# Shaping a minibinder against ThiS

The surface of ThiS that this binder covers is a patch of β-strands and their adjoining loops. Small and hydrophobic side chains make up most of it, with aspartates, a glutamate and an arginine around them. ThiS is a thiamine biosynthesis protein, here from Bifidobacteriaceae, and the binder is a helical protein of 94 residues.

Target sequence: MQIVVNGEIVEAQDGLTVAQLIAQRYGSDAGLGIAVAIGDDVLSRAQWESAVICDGNQIEILSAVQGG

Starting binder: SKFSKEGQAKIKEFEEEREKFMKKYSALVKNPDADPGLTKEEKKAEAQKDFDKLVALINIVMPIVKGDPKAKQRNLDLFAEAQLLFQLTMKALQ

The predicted pose of the binder on its target:
């Protein structure tokens, strides 16, 4: 499926969760102060494992780490 | 066994103000024109003021919780979520 992550078009596997996306980009220890939104809906960290990403979703990721 | 009564009160104040922020701006971002009595500039100024309050509170809370890794992570995650919503809100009001 095709999704948009921080404005960049990304090819992703079907059934990808937010937790898996964050693990791919930041590693299994994602660190502190990371937030994710799908469209206008900001997700809690507790929702990441159950939040399945769909084709055409626009995803925003904020990291408190320097350079974010 | 964790924080002083004053420290617990500040953590609670941050959580309450953060929850109010999330509710208000989750609604605004989905319908930015819902209140025609305010201009976009006035809505942006209000959002900035509301977010500045959260910045002030998290700066008080973080020294209190820095020795507790679970509390540190919880409060930083809550703040990061509010910061992301604030950024989405400001984009919606452009």
């Amino acid at each position: 499926m095709q999704i948009v992550v921080n404005g960049e078009i990304v090819e992703a596997q079907d059934g990808l969760t937010v937790a898996q996306l964050i693990a791919q980009r930041y590693g299994s220890d994602a660190g502190l102060g990371i937030a994710v939104a799908i469209g206008d809906d900001v997700l809690s960290r507790a929702q990441w494992e159950s939040a399945v990403i769909c084709d055409g979703n626009q995803i925003e990721i904020l990291s408190a780490v320097q350079g974010g | 066994s964790k924080f002083s009564k004053e420290g617990q009160a500040k953590i609670k104040e941050f959580e309450e103000e953060r929850e109010k922020f999330m509710k208000k701006y989750s609604a605004l971002v989905k319908n930015p024109d819902a209140d025609p009595g305010l201009t976009k500039e006035e809505k942006k100024a209000e959002a900035q003021k509301d977010f500045d309050k959260l910045v002030a509170l998290i700066n008080i809370v973080m020294p209190i919780v820095k020795g507790d890794p679970k509390a540190k992570q919880r409060n930083l995650d809550l703040f990061a979520e509010a910061q992301l919503l604030f950024q989405l809100t400001m984009k919606a009001l452009q």

All structures and outcomes here are computed, not measured, with binding judged by how a structure prediction model scores each variant's interface. Each round makes one change to the binder and compares the result with the parent, the best design up to that point.

## Round 1: tyrosine in place of Lys30

Lys30, in the binder's first helix, forms a salt bridge with the target's Asp41. Can tyrosine take over?

The change is predicted to weaken binding and is dropped. The model cannot place the variant reliably. Tyrosine can donate a hydrogen bond but has no positive charge, so the lost ion pair is a likely cause.

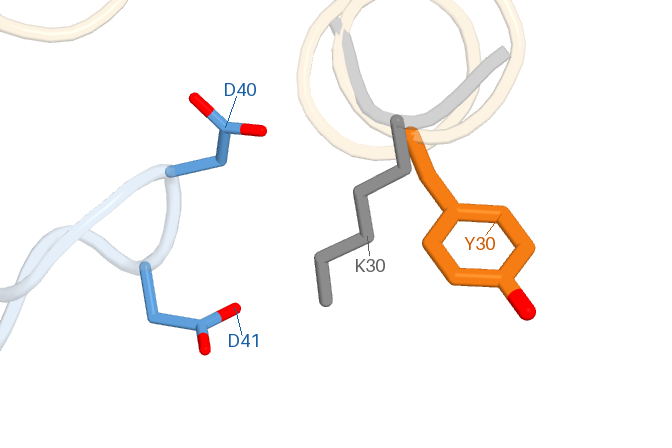
Tyrosine (new side chain, orange) in place of Lys30 (old, gray), overlaid on the parent's pose beside Asp40 and Asp41 (target, blue). Throughout, dashed lines are the polar contacts of just the one model drawn; only those that persist from model to model count as bonds in the text.

## Round 2: alanine in place of Glu81

Glu81, in the binder's third helix, rests against the target's Ala35 and Val42. What happens when it shrinks to alanine?

The predicted effect is negative, so glutamate stays. No dependable binding pose emerges. Although charged at its tip, glutamate has a nonpolar stem that can cover hydrophobic neighbors, and alanine probably lacks the reach.

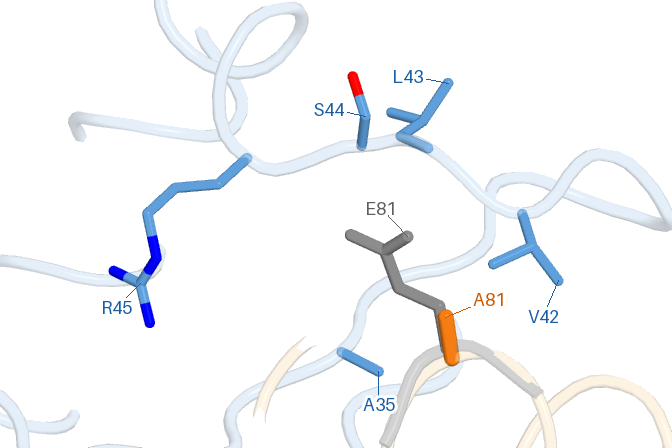
Alanine in place of Glu81, with the target's Ala35, Val42 and Arg45.

## Round 3: tryptophan in place of Leu84

The binder's Leu84 lies across Ala35, Val36, Ala37 and Leu62 on the target's strands. How does a larger hydrophobic side chain fare here?

It is inferior by the score and is set aside. The variant's position on the target is uncertain. Leucine seems closely fitted to this patch, where a rigid double ring may hold the helix away.

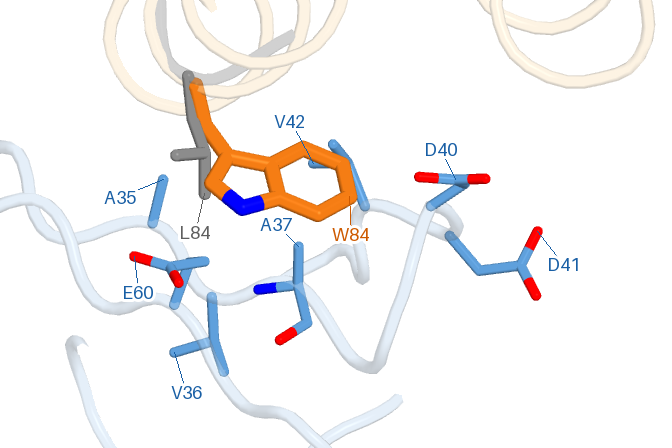
Tryptophan in place of Leu84, overlaid on the parent's pose near the target's Ala35, Val36, Ala37 and Val42.

## Round 4: methionine in place of Leu88

Leu88, further along the binder's third helix, only grazes the target's Ala37, Gly39, Val42 and Glu60. What does the longer, more flexible methionine do?

Predicted binding is essentially unchanged, and the parent keeps leucine. Methionine settles against the target's Ala37, Asp40 and Val42, but the closer contact brings no evident gain. Either nonpolar side chain appears to serve.

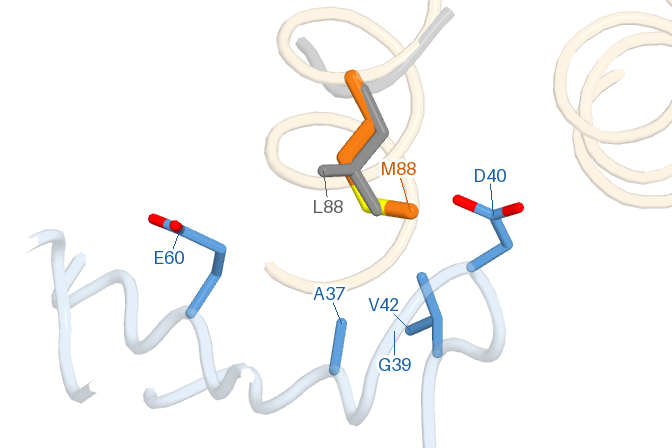
Methionine in place of Leu88, with the target's Ala37, Asp40 and Val42.

## Round 5: valine in place of Lys30

Can a compact hydrophobic residue replace the binder's Lys30, the salt-bridge partner of the target's Asp41?

Valine is predicted to diminish binding, so lysine remains. The model finds no convincing arrangement for the pair. Valine and tyrosine differ greatly in shape but are both neutral, which points to charge as what this acidic loop favors.

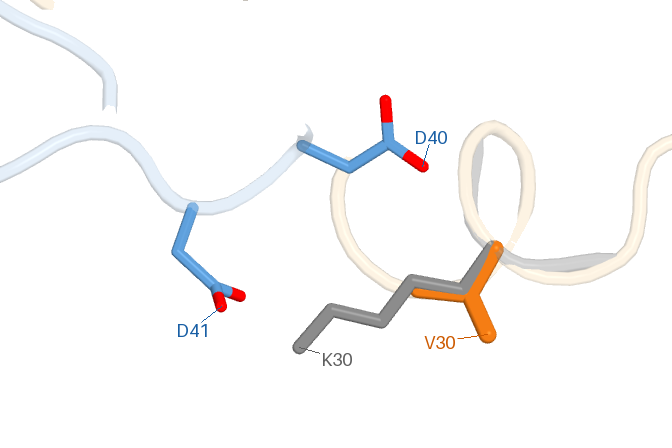
Valine in place of Lys30, overlaid on the parent's pose beside the target's Asp40 and Asp41.

## Round 6: asparagine in place of Glu81

Is a neutral polar side chain a substitute for the binder's Glu81, which lies against the target's Ala35 and Val42?

Asparagine is inferior by the score and is not kept. The pose is again unresolved. Like alanine, asparagine is shorter than glutamate and uncharged, so either reach or charge could account for the loss.

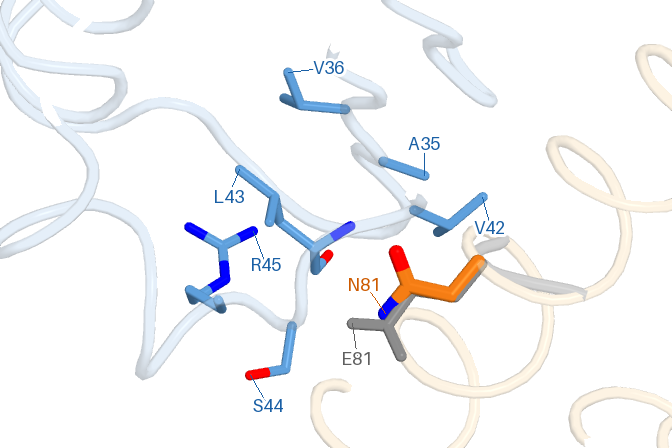
Asparagine in place of Glu81, overlaid on the parent's pose near the target's Ala35, Val42 and Arg45.

## Round 7: leucine in place of Met62

Met62, in the binder's second helix, makes no consistent contact with ThiS. What follows from swapping it for leucine?

The swap is predicted to strengthen binding, and this variant becomes the parent. The new leucine has no regular contact with the target either, but the binder's Leu84 now also meets the target's Val42. A small adjustment among the binder's helices may seat the third one better.

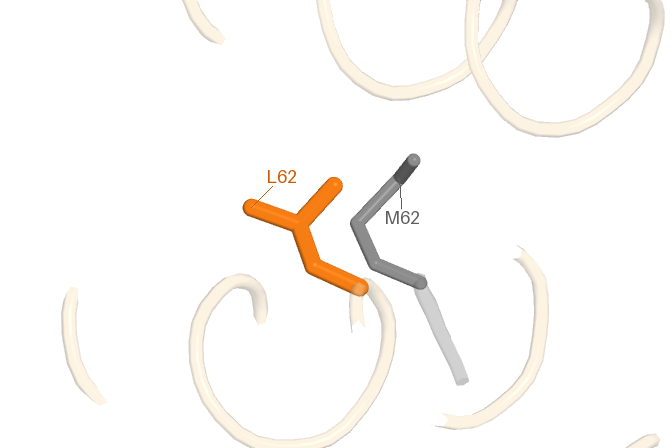
Leucine in place of the binder's Met62, with no target residue near enough to show.

## Round 8: lysine in place of Ser26

Ser26, in the binder's first helix, has no stable contact with the target. How does a long, positive side chain do here?

The predicted effect is negative, and serine is retained. Lysine just brushes the target's Val42. Bringing a charge near that hydrophobic residue may be costly, though so faint a contact hardly explains the result.

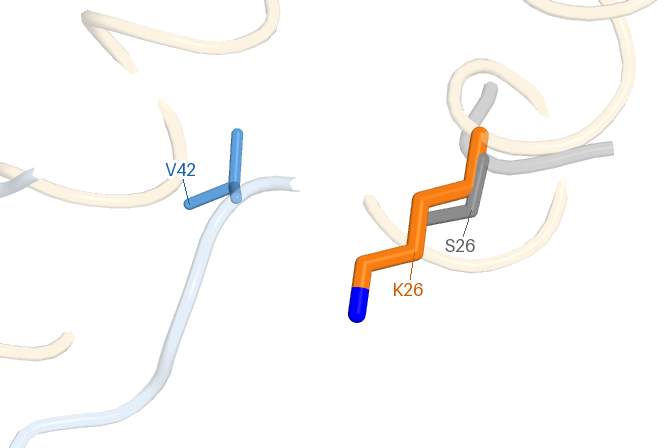
Lysine in place of Ser26, with the target's Val42.

## Round 9: asparagine in place of Asp77

The binder's Asp77, in the third helix, hydrogen-bonds to the backbone of the target's Gly33 and forms a salt bridge with its Arg45. Is the similarly shaped asparagine enough?

This change is predicted to weaken binding and is discarded. The variant has no trustworthy pose. Asparagine can still make hydrogen bonds, so the missing negative charge opposite the arginine is the likeliest reason.

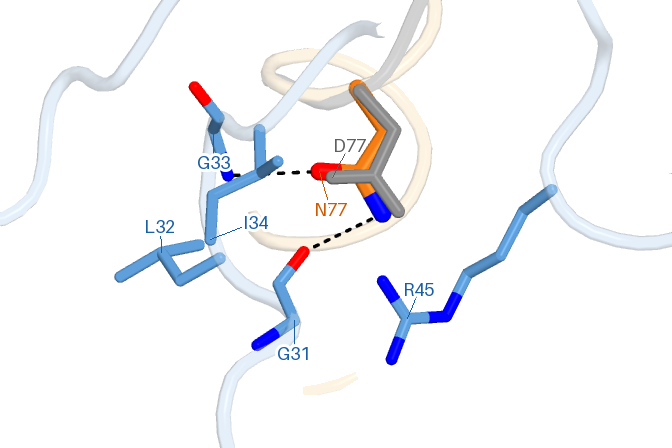
Asparagine in place of Asp77, with the target's Leu32, Gly33 and Arg45.

## Round 10: glutamate in place of Gln83

The binder's Gln83 leans on the target's Leu62. What happens when its amide becomes an acid?

The score is about level with the parent's, and glutamine stays. Glutamate touches the same target leucine. The two side chains share a nonpolar stem, which probably matters more here than the tip.

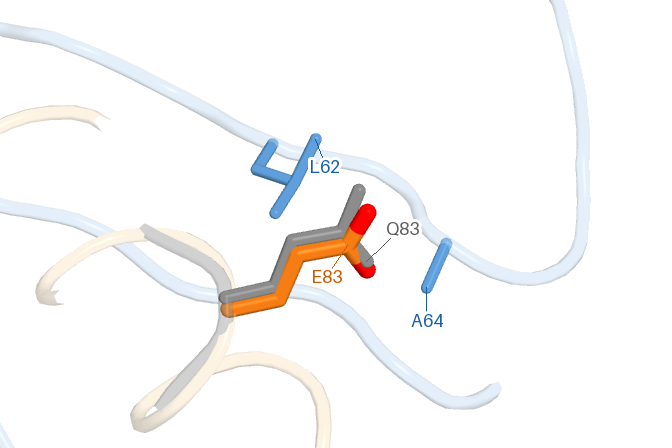
Glutamate in place of Gln83, with the target's Leu62 and Ala64.

## Round 11: glutamate in place of Leu88

In the current parent, the binder's Leu88 sits against the target's Asp40. How does glutamate fare in that spot?

It is predicted to diminish binding sharply, so leucine is kept. The model cannot settle on a pose. Whereas methionine preserves the nonpolar character, glutamate would put a negative charge near the target's Asp40 and Glu60, and repulsion is a plausible cause.

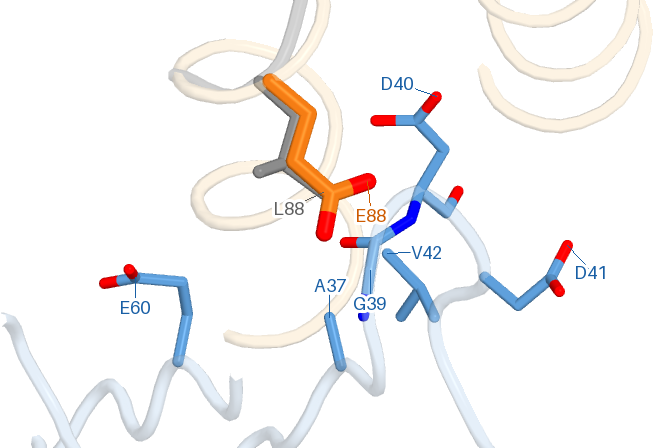
Glutamate in place of Leu88, overlaid on the parent's pose near the target's Ala37, Asp40 and Glu60.

## Round 12: phenylalanine in place of Leu85

The binder's Leu85 presses against the target's Val42. Can an aromatic ring fill the same role?

The variant is far inferior by the score and goes no further. Its placement on ThiS is unreliable. The binder's Met22, Glu81 and Leu84 also gather around that valine, so there may be too little room for a ring.

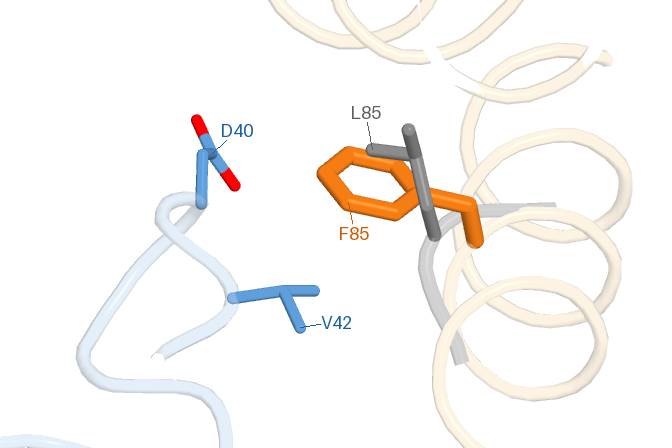
Phenylalanine in place of Leu85, with the target's Asp40 and Val42.

## Round 13: tyrosine in place of Asp77

What does tyrosine do at the binder's position 77, where aspartate engages the target's Gly33 backbone and Arg45?

The predicted effect is negative, and aspartate stays. The binder adopts a different pose, with tyrosine against the target's Leu62 and Ala64. Together with the asparagine result, this suggests that the charged aspartate helps fix the binder's orientation.

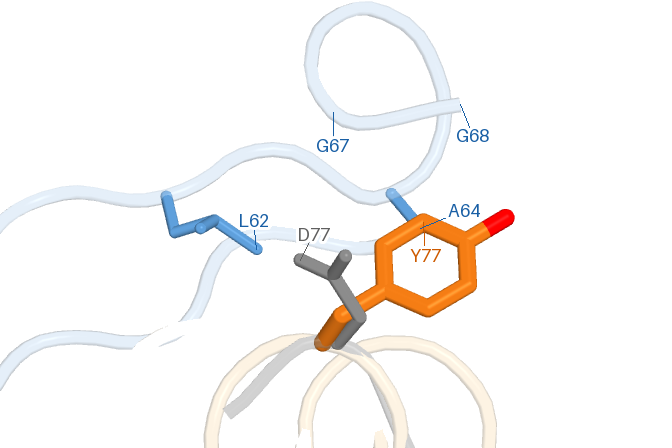
Tyrosine in place of Asp77, with the parent overlaid on the new pose near the target's Leu62 and Ala64.

## Round 14: glutamine in place of Leu84

The binder's Leu84 now covers the target's Ala35, Val36, Ala37, Val42 and Leu62. Can a polar side chain of similar size do this job?

Glutamine is predicted to weaken binding greatly and is not adopted. No clear pose is found. Its amide would probably be buried with few hydrogen-bond partners. With tryptophan also losing, the site appears to need both hydrophobicity and moderate size.

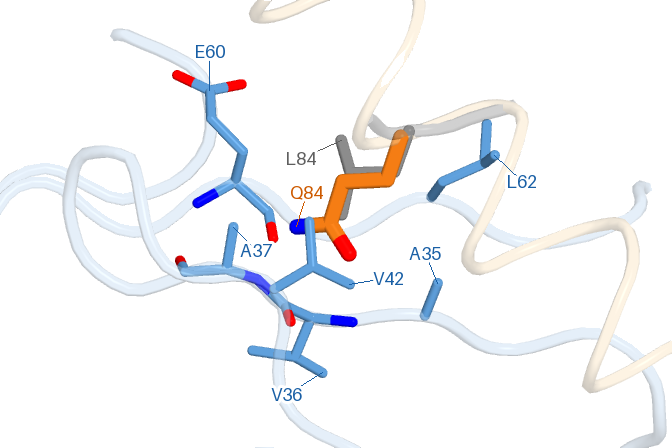
Glutamine in place of Leu84, overlaid on the parent's pose near the target's Ala35, Ala37, Val42 and Leu62.

## Round 15: aspartate in place of Ala80

Ala80, in the binder's third helix, sits against the target's Gly33. What is the effect of aspartate here?

The predicted effect is strongly negative, so alanine remains. The model is unsure where the variant belongs. An alanine facing a glycine lets the backbones approach closely, and aspartate likely forces both bulk and charge into that narrow space.

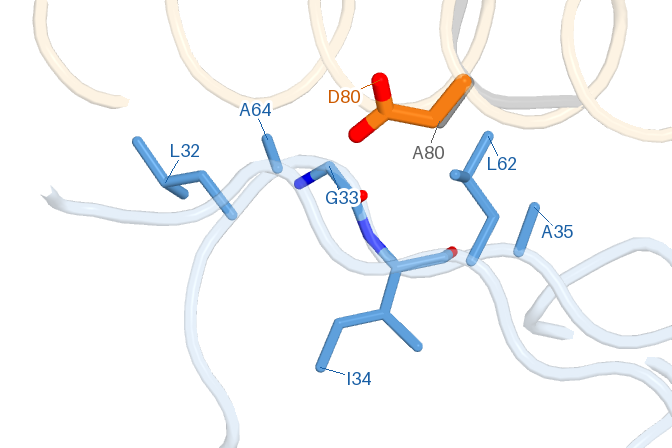
Aspartate in place of Ala80, overlaid on the parent's pose near the target's Leu32, Gly33 and Ala35.

## Round 16: tyrosine in place of Phe79

Phe79, also in the binder's third helix, has no lasting contact with ThiS. What does adding a hydroxyl to its ring do?

Tyrosine is predicted to boost binding and joins Leu62 in the new parent. It lies against the target's Ala64. The hydroxyl may suit a partly exposed position, letting the ring extend the edge of the interface.

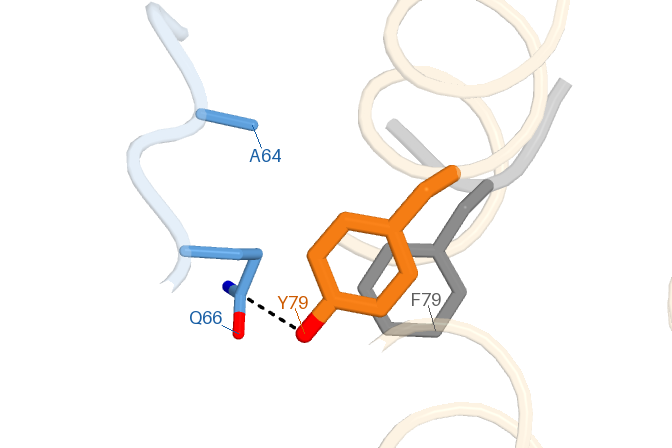
Tyrosine in place of Phe79, with the target's Ala64 and Gln66.

## Round 17: glutamate in place of Lys66

Lys66, in the binder's second helix, makes no regular contact with the target. What comes of reversing its charge?

The variant is far superior by the score and becomes the parent. Glutamate forms no consistent contact either, so contacts do not explain the gain. An effect on the binder's own fold or charge balance is possible.

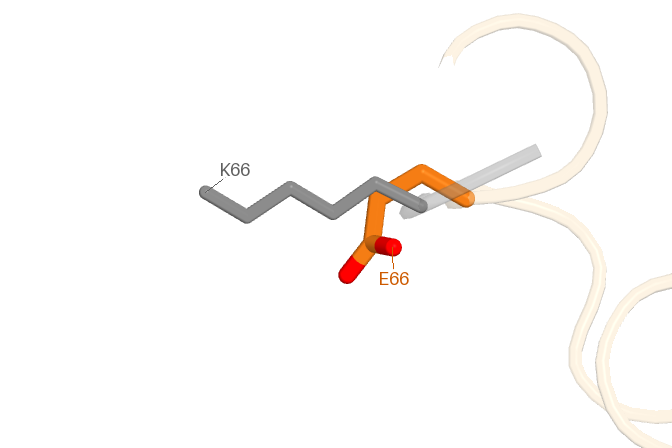
Glutamate in place of the binder's Lys66, with no target residue within drawing range.

## Round 18: isoleucine in place of Glu81

The binder's Glu81 still rests on the target's Ala35 and Val42. How does a branched hydrophobic residue fare against these nonpolar neighbors?

Isoleucine is predicted to diminish binding substantially, and glutamate is kept. Isoleucine touches the target's Val42 but no longer its Ala35, and the binder's Met22 loses its own contact with Val42. Alanine, asparagine and isoleucine all lack glutamate's reach and charge, and either could matter, given the target's nearby Arg45.

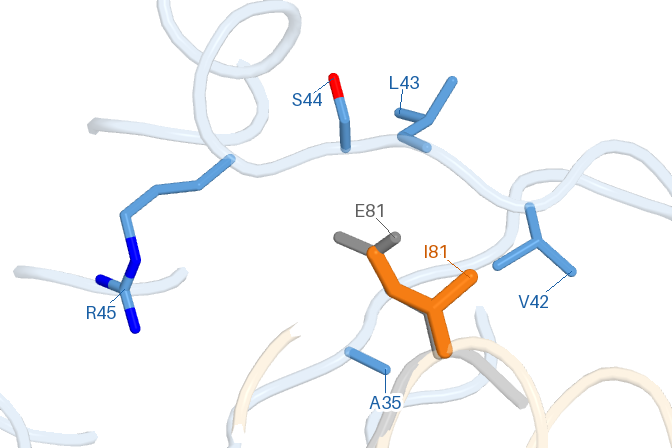
Isoleucine in place of Glu81, with the target's Ala35, Val42 and Arg45.

## The resulting design

The best design carries leucine in place of Met62, tyrosine in place of Phe79 and glutamate in place of Lys66. It is predicted to bind far more strongly than the starting binder, and its interface is modelled with confidence.

Final binder: SKFSKEGQAKIKEFEEEREKFMKKYSALVKNPDADPGLTKEEKKAEAQKDFDKLVALINIVLPIVEGDPKAKQRNLDLYAEAQLLFQLTMKALQ

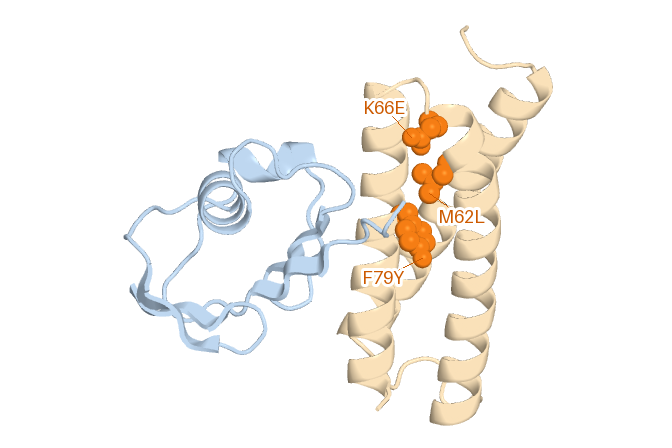
The whole final complex, with the target in pale blue, the binder in pale orange and the side chains that differ from the start as orange spheres.

## What ThiS wants from a binder

The predictions favor a helix laid closely along the target's hydrophobic patch. In the binder, that means leucine at 84 over the target's strands, leucine at 85 against its Val42, and a small alanine at 80 against its Gly33. The binder's Met22, Val29, Gln73 and Leu76 add contacts but are untested.

Around this center, the model prefers the binder's Lys30 opposite the target's Asp41, its Asp77 opposite the target's Gly33 and Arg45, and its Glu81 across the target's Ala35 and Val42. Tyrosine at binder position 79 extends coverage to the target's Ala64. Position 83 accepts glutamine or glutamate, and 88 accepts leucine or methionine. Away from the interface, leucine at 62 and especially glutamate at 66 improve predicted binding.

The predictions argue against neutralizing the binder's salt bridges or replacing its Glu81 with a shorter, uncharged residue. They also disfavor aromatic bulk at binder positions 84 and 85, a polar side chain at 84, acids at 80 and 88, and lysine at 26.